User: The target is a type II secretory pathway component from the Stutzerimonas stutzeri subgroup, possibly a single domain of it.

Target sequence: MTAAVERQAPATLHLQAIFRGAQSARAVLNGQSLRVGDTLADARVLAINTNSVLIERDGQQQTLRLVAPIITPSQVRP

Starting nanobody, numbered sequentially along the chain: QVQLVESGGGLVQPGGSLRLSCAASGISIEYHIVGWYRQAPGKQRELVARSTRDGTLDYADSVKGRFTISRDNDKSTVYLQMNSLKPEDTAVYYCNIIIFSEDGDNYRNSWGQGTQVTVSS

The predicted pose of the binder on its target:
Amino acid sequence: MTAAVERQAPATLHLQAIFRGAQSARAVLNGQSLRVGDTLADARVLAINTNSVLIERDGQQQTLRLVAPIITPSQVRP
Amino acid sequence: QVQLVESGGGLVQPGGSLRLSCAASGISIEYHIVGWYRQAPGKQRELVARSTRDGTLDYADSVKGRFTISRDNDKSTVYLQMNSLKPEDTAVYYCNIIIFSEDGDNYRNSWGQGTQVTVSS
């Protein structure tokens, strides 16, 4: 399947870190530090929570979550 | 039980002004995200203006300098002052609240019914 889009495909956004200061929170998306109200790749940051960020892109709201190690009994095998 | 009722829409000539109001009941708006969206015929709904929980204001590029969102937390009311209106601003305008759970990790949207704004000579 050729996935070339006639419009620029939206970049996949990865939430890499959240930093909480006394005055504001910041989130690192795709290597860039953003505050509430900032835009990256047509996504606007709406809220920065403890372990997640709410964004809106093209009228669609999405929660991005910090990547954490996932250890489950069924997946703990070499 | 959150209800949002918009008012203030109407027909106006280019260059005119309108002030939209959105009365919220069943919720205090102080700790939530409030905003205005619009949808013109044949187009997708788009953000017009938003006020976040920390008071950051976001505007669509097409309305910056002409539209102003504000809120009156005591009256649980959100406003959109629209100046220098253009035919391209013709749309149904919707009030929105993004309501967060106490932990902030869950959210839901509440929407008004919409109010028509028509800018035509």

Expert: All structures and outcomes discussed here are computed predictions, not laboratory measurements.

User: The first variant is I33→V + N109→K. The binder's I33, in CDR1, rests against target L46, and N109, in CDR3, hydrogen-bonds to target Q61. How does it fare?

Expert: It ranks lower than the starting design, and no reliable binding arrangement emerges. Valine may be too short to reach L46, or lysine a poor partner for Q61, but the effects cannot be separated.

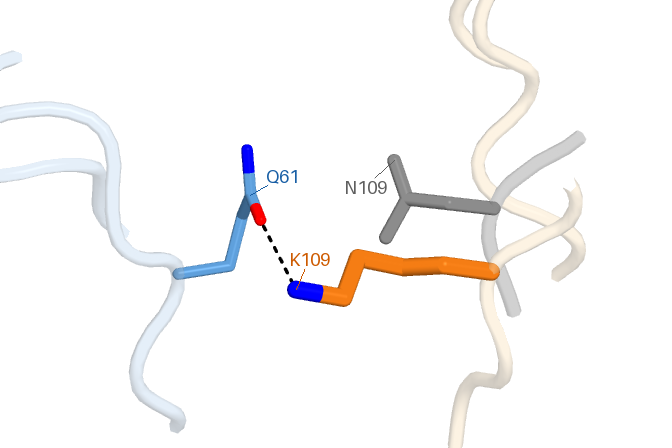
N109→K near target Q61, with the old side chain gray, the new one orange and target residues blue. Each close-up shows one of several predicted models, with close polar atoms joined by dashes; the text follows the consensus of the predictions, so the two can differ.

User: What about R53→K in CDR2, where the arginine hydrogen-bonds to target N49?

Expert: Predicted binding is essentially unchanged, so the starting design stays. Lysine makes the same bond, and binder D54 gains contact with target V36. Either long, positively charged donor seems to serve N49.

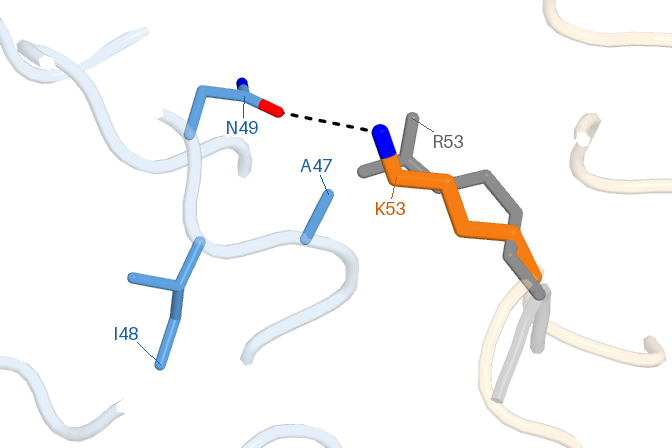
R53→K with target A47, I48 and N49.

User: Next is R50→T + N109→D. R50, in CDR2, lies against target L46 and forms a salt bridge with E56, close to the target's like-charged R44. N109 bonds to Q61.

Expert: The predicted effect is strongly negative, and the binder's placement becomes uncertain. Threonine cannot form the salt bridge, and aspartate gives up asparagine's hydrogen-bond donor. Either could contribute.

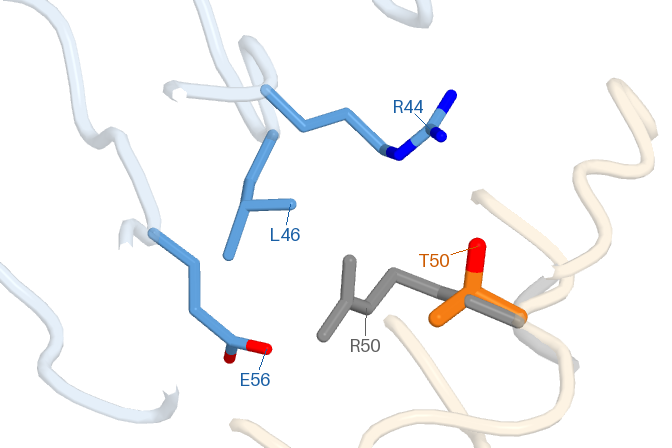
R50→T laid onto the earlier design's pose, with target R44, L46 and E56.

User: And T52→S + Y107→L? T52, in CDR2, touches target V36. Y107, in CDR3, lies against target L54 and Q61 and hydrogen-bonds to the Q61 backbone.

Expert: This variant is inferior by the score, with no dependable model of the complex. Both side chains shrink, losing a methyl group and an aromatic ring, which plausibly leaves the target less well covered.

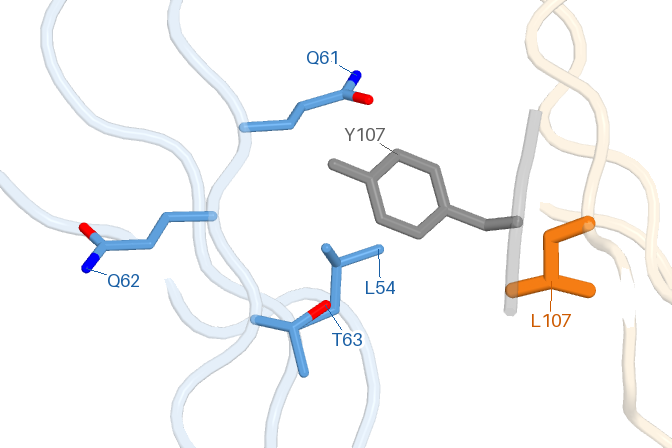
Y107→L laid onto the earlier design's pose, with target L54, Q61, Q62 and T63.

User: What does R50→G + T56→P do? R50 meets target L46 and E56, while T56, also in CDR2, sits against V36.

Expert: It is expected to reduce affinity sharply. The prediction settles on no convincing arrangement. Glycine removes everything R50 offers those residues, and proline may also distort the CDR2 backbone.

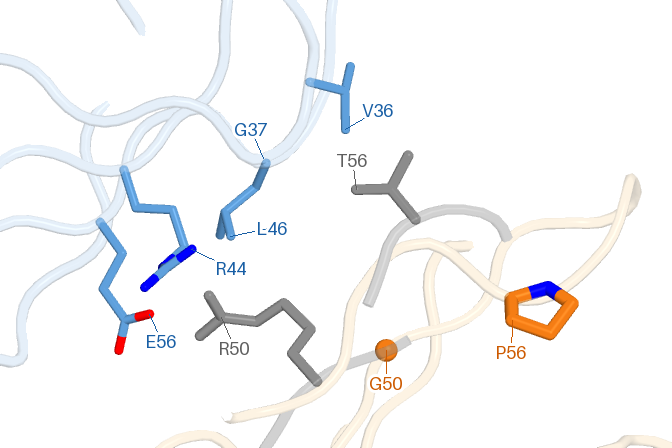
R50→G + T56→P with target V36, G37, R44, L46 and E56.

User: How about R50→K + Y107→E? These alter the partner of target L46 and E56 and the ring lying on L54 and Q61.

Expert: Predicted binding is reduced, and the docking is unresolved. The drop is smaller than with threonine or glycine at 50, perhaps because lysine keeps the positive charge, although the accompanying changes differ. Glutamate is also an unlikely match for hydrophobic L54.

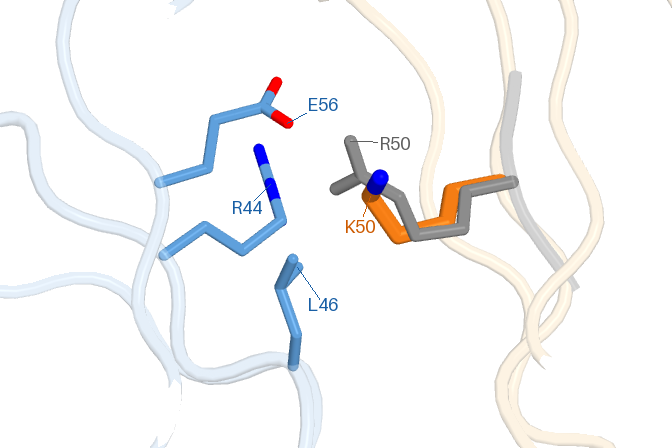
R50→K laid onto the earlier design's pose, with target R44, L46 and E56.

User: Take R53→E + Y107→L. R53 bonds to target N49, and Y107 covers L54 and Q61.

Expert: The variant ranks lower, without a trustworthy binding position. Both variants with leucine at 107 lose ground, hinting that the ring matters, but reversing the charge beside N49 could hurt too.

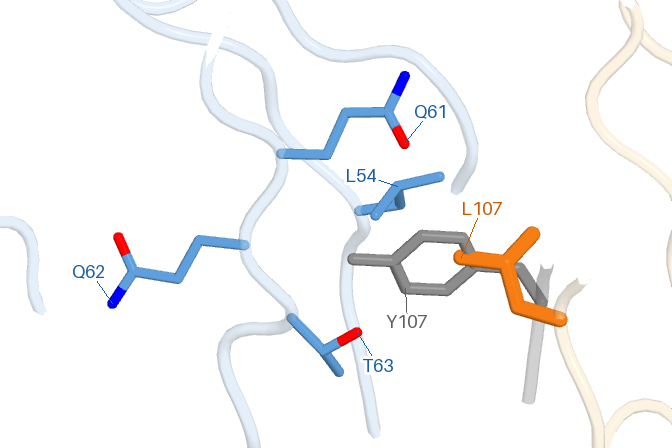
Y107→L laid onto the earlier design's pose, with target L54, Q61, Q62 and T63.

User: What happens with T56→M alone? The threonine contacts target V36.

Expert: The predicted effect is positive, and this becomes the working design. Methionine keeps V36 and also reaches target G37. Binder D58 stops nestling against target R44 but retains their salt bridge. A longer, nonpolar side chain probably covers the surface around V36 better.

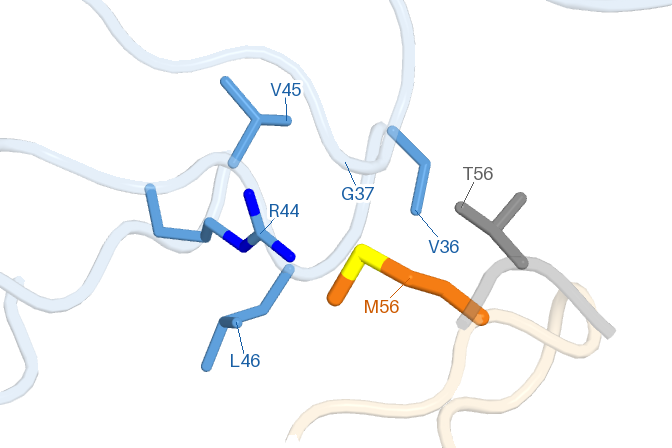
T56→M with target V36, G37, R44, V45 and L46.

User: On that background, what about R50→Q + T52→R? R50 still engages target L46 and E56, while T52 only grazes V36 and L46.

Expert: By the score it is far inferior, and no credible complex is predicted. Neutral glutamine cannot make the salt bridge. An arginine at 52 does not compensate and may crowd those hydrophobic residues.

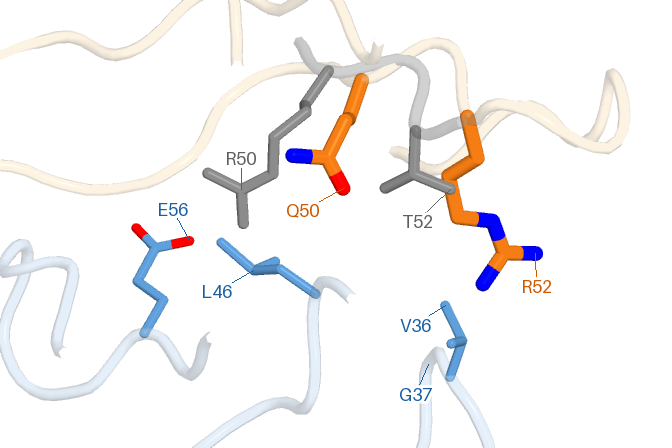
R50→Q + T52→R with target V36, G37, L46 and E56.

User: Next is D105→P in CDR3. The aspartate hydrogen-bonds to target S52 and, through a backbone bond, to R65.

Expert: This change is expected to reduce affinity. Proline makes neither bond and just brushes target T63 and R65. Binder F100 picks up target S52, V53 and T63, but I98 loses L54 and G104 loses its bond to N49. D105 probably helps hold the whole loop in position.

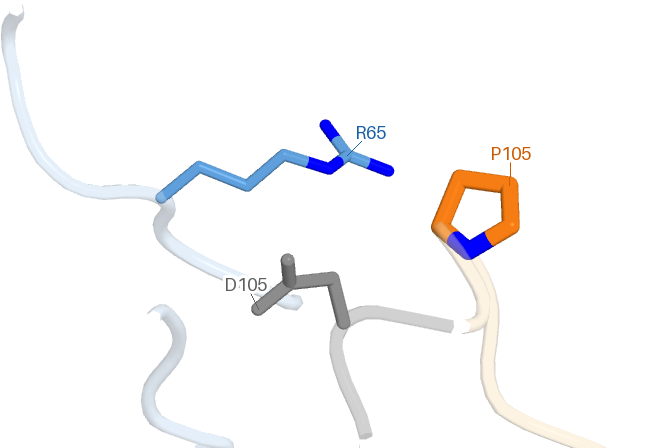
D105→P with target R65, the old binder laid onto the new pose.

User: And M56→L + G104→Q? M56 covers target V36 and G37, and G104, in CDR3, makes a backbone hydrogen bond with N49.

Expert: It ranks below the working design. L56 only skims G37, and Q104 loses N49 and scarcely reaches target R65. Binder Y107 gains a bond to N49, but I98 leaves L54 and F100 leaves both A47 and L54. Replacing the flexible glycine may reshape CDR3, though the weaker contact at 56 could share the blame.

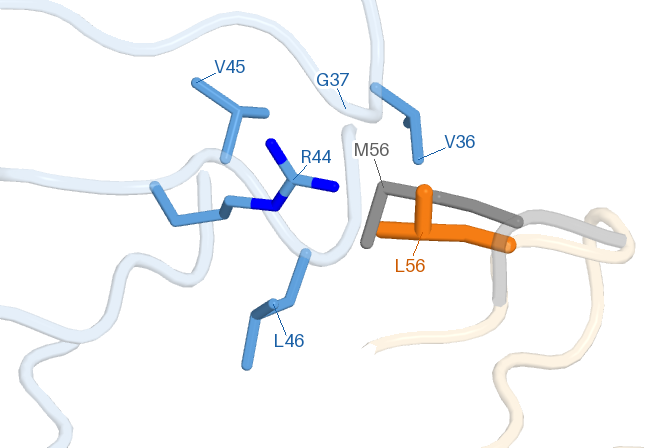
M56→L with target V36, G37, R44, V45 and L46.

User: What about R50→Q + T52→L? Again, R50 meets target L46 and E56, and T52 lightly touches V36 and L46.

Expert: Predicted binding is greatly reduced, with the binder's position left in doubt. Glutamine at 50 fares badly with either a charged or a hydrophobic residue at 52. That points toward the missing arginine, although both replacements at 52 might simply be too bulky.

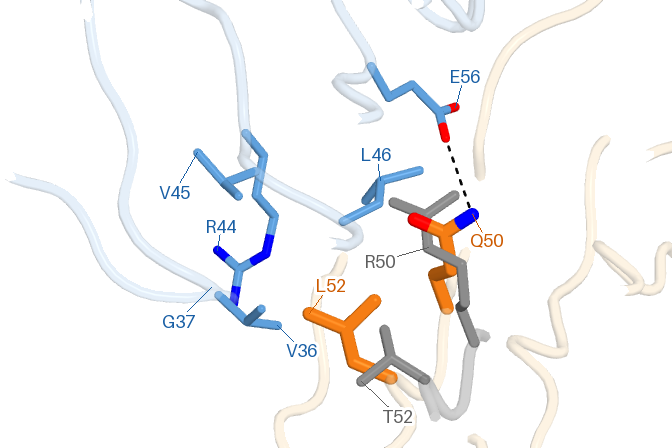
R50→Q + T52→L with target V36, G37, R44, V45, L46 and E56.

User: How does M56→Q + D58→V do? M56 rests on target V36 and G37, and D58, in CDR2, forms the salt bridge with R44.

Expert: The predicted effect is strongly negative, and the complex cannot be modelled with confidence. Valine offers R44 no opposite charge, while glutamine brings a polar group to V36. Both look like mismatches.

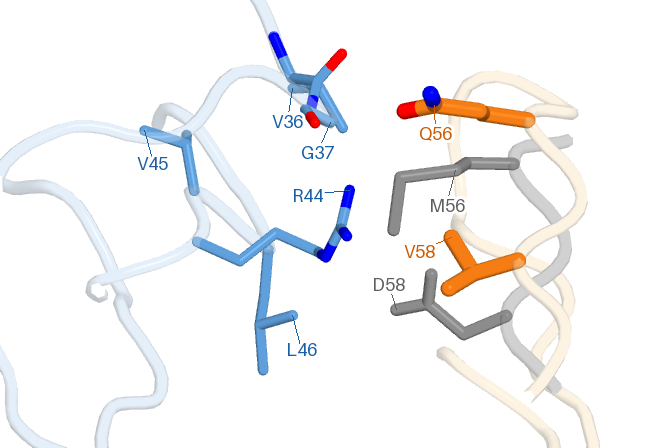
M56→Q + D58→V with target V36, G37, R44, V45 and L46.

User: Consider D54→E + Y107→F. In the working design, D54 in CDR2 touches target V36, and Y107 lies against L54 and Q61.

Expert: The pair is superior by the score, and both changes carry forward. Binder E54 still touches V36, and F107 keeps target L54 and Q61. The tyrosine hydroxyl therefore seems dispensable when the ring stays. The unchanged contacts do not explain the gain or show which change supplies it.

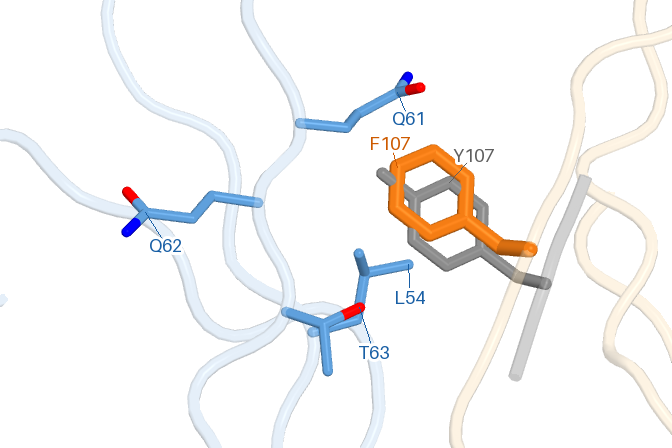
Y107→F with target L54, Q61, Q62 and T63.

User: What of R50→T + T52→G? R50 holds target L46 and E56, and T52 now sits against V36.

Expert: This variant ranks far lower and has no well-defined placement. Glycine strips away the side chain facing V36. Every variant that removes the positive charge at 50 drops steeply, suggesting that the E56 salt bridge is an anchor, though R50 is never changed alone.

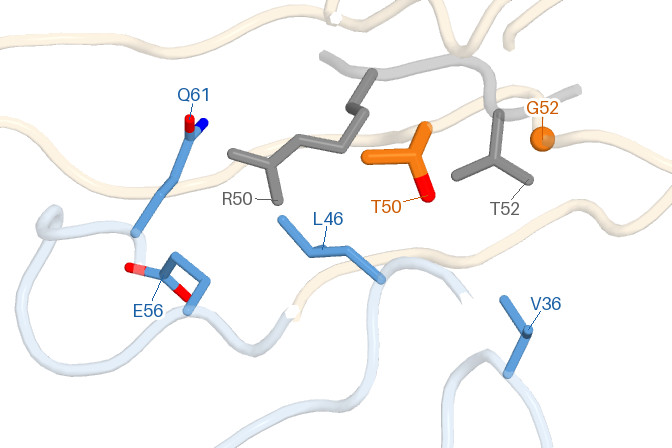
R50→T + T52→G with target V36, L46, E56 and Q61.

User: Next comes M56→V + I98→L. M56 contacts target V36 and G37, and I98, in CDR3, contacts L54.

Expert: Predicted binding is improved, making this the working design. V56 keeps V36 but gives up G37, while L98 touches Q61 as well as L54. Leucine's different branching may fit that surface better, though neither change is isolated. Reaching G37 is apparently not essential.

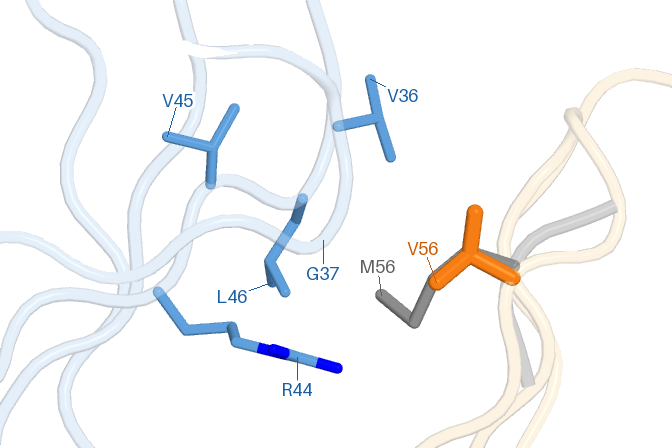
M56→V with target V36, G37, R44, V45 and L46.

User: And V56→N + D58→E? V56 leans on target V36, and D58 pairs with R44.

Expert: Here the predicted effect is negative. N56 still touches V36, and E58 keeps the salt bridge while adding close contact with R44, so the contacts give no clear reason. Polar asparagine may suit V36 less well, or the longer acid may fit less comfortably.

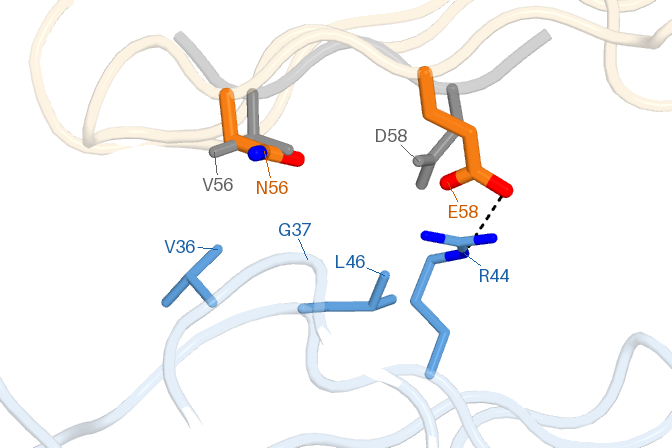
V56→N + D58→E with target V36, G37, R44 and L46.

User: What about E102→D + G104→D, both in CDR3? E102 has no lasting target contact, and G104 makes its backbone bond with N49.

Expert: The pair is expected to reduce affinity substantially. D102 stays out of contact, and D104 makes a backbone bond with target R65 instead of N49. Binder F100 shifts to N49, and D105 and N106 form new bonds with target S52 and T63. However, L98 loses L54, and F100 loses A47 and L54. The same hydrophobic contacts vanish in the G104→Q variant, so glycine probably permits the loop shape they need.

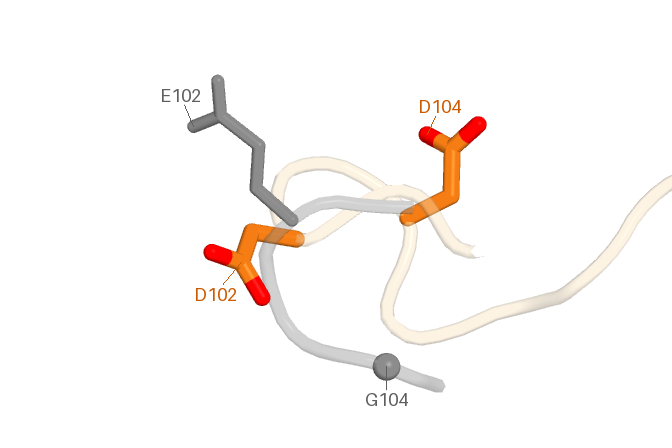
E102→D + G104→D, with the old binder laid onto the new pose and no target residue near enough to draw.

User: How does F100→I + F107→L fare? In CDR3, F100 covers target A47 and L54, and F107 covers L54 and Q61.

Expert: It is markedly inferior by the score. I100 makes only glancing contact with A47, N49 and L54, and L107 keeps L54 but loses Q61. Binder L98 also loses L54, while D105 and N106 lose their bonds to target S52 and R65, respectively. Hydrophobicity alone seems insufficient, and the broad rings probably help seat the loop.

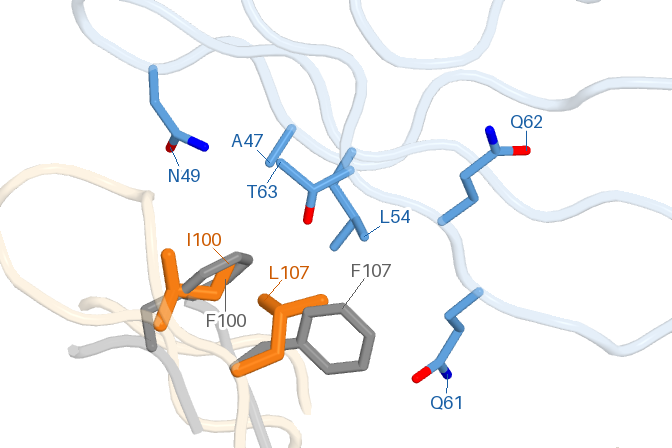
F100→I + F107→L with target A47, N49, L54, Q61, Q62 and T63.

User: Which design is best overall?

Expert: It is the working design carrying D54→E + T56→V + I98→L + Y107→F relative to the start. It ranks far higher than the starting nanobody, and its predicted interface is moderately confident.

Final sequence: QVQLVESGGGLVQPGGSLRLSCAASGISIEYHIVGWYRQAPGKQRELVARSTREGVLDYADSVKGRFTISRDNDKSTVYLQMNSLKPEDTAVYYCNILIFSEDGDNFRNSWGQGTQVTVSS

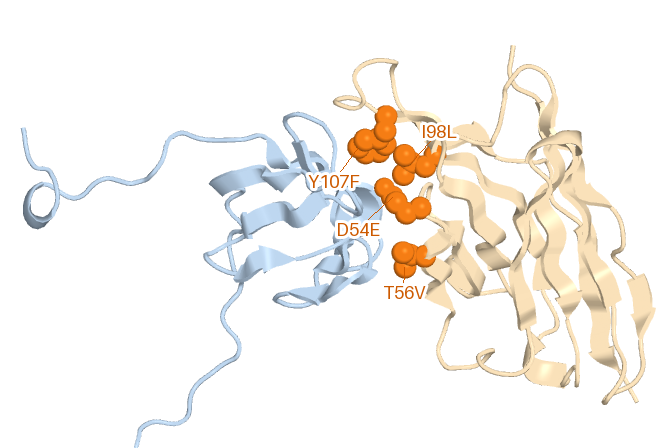
The whole final complex, with the target pale blue, the binder pale orange and side chains that differ from the start as orange spheres.

User: What does this target want from a binder?

Expert: The predictions favor nonpolar cover for the target's strand residues A47 and L54, extending to Q61. CDR3 supplies it through aromatic rings at 100 and 107, supported by leucine at 98. Glycine at 104 and aspartate at 105 appear to position that loop, bonding to target N49, S52 and R65. Binder N106 and N109 add bonds to R65 and Q61.

In CDR2, the predictions favor complementary charges: arginine at 50 for target E56, and an acid at 58 for R44, with aspartate in the best design. Arginine or lysine at 53 serves N49. Binder I33 and R50 cover target L46, while T52, E54 and a nonpolar residue at 56 meet V36. Methionine and valine both appear in improved designs at 56, whereas the leucine variant ranks lower.

The predictions argue against removing either salt bridge, replacing the rings with aliphatic side chains, putting polar amides at 56, substituting G104 or placing proline at 105. Apart from the proline result, these cautions come from paired changes, so each position's share remains an inference.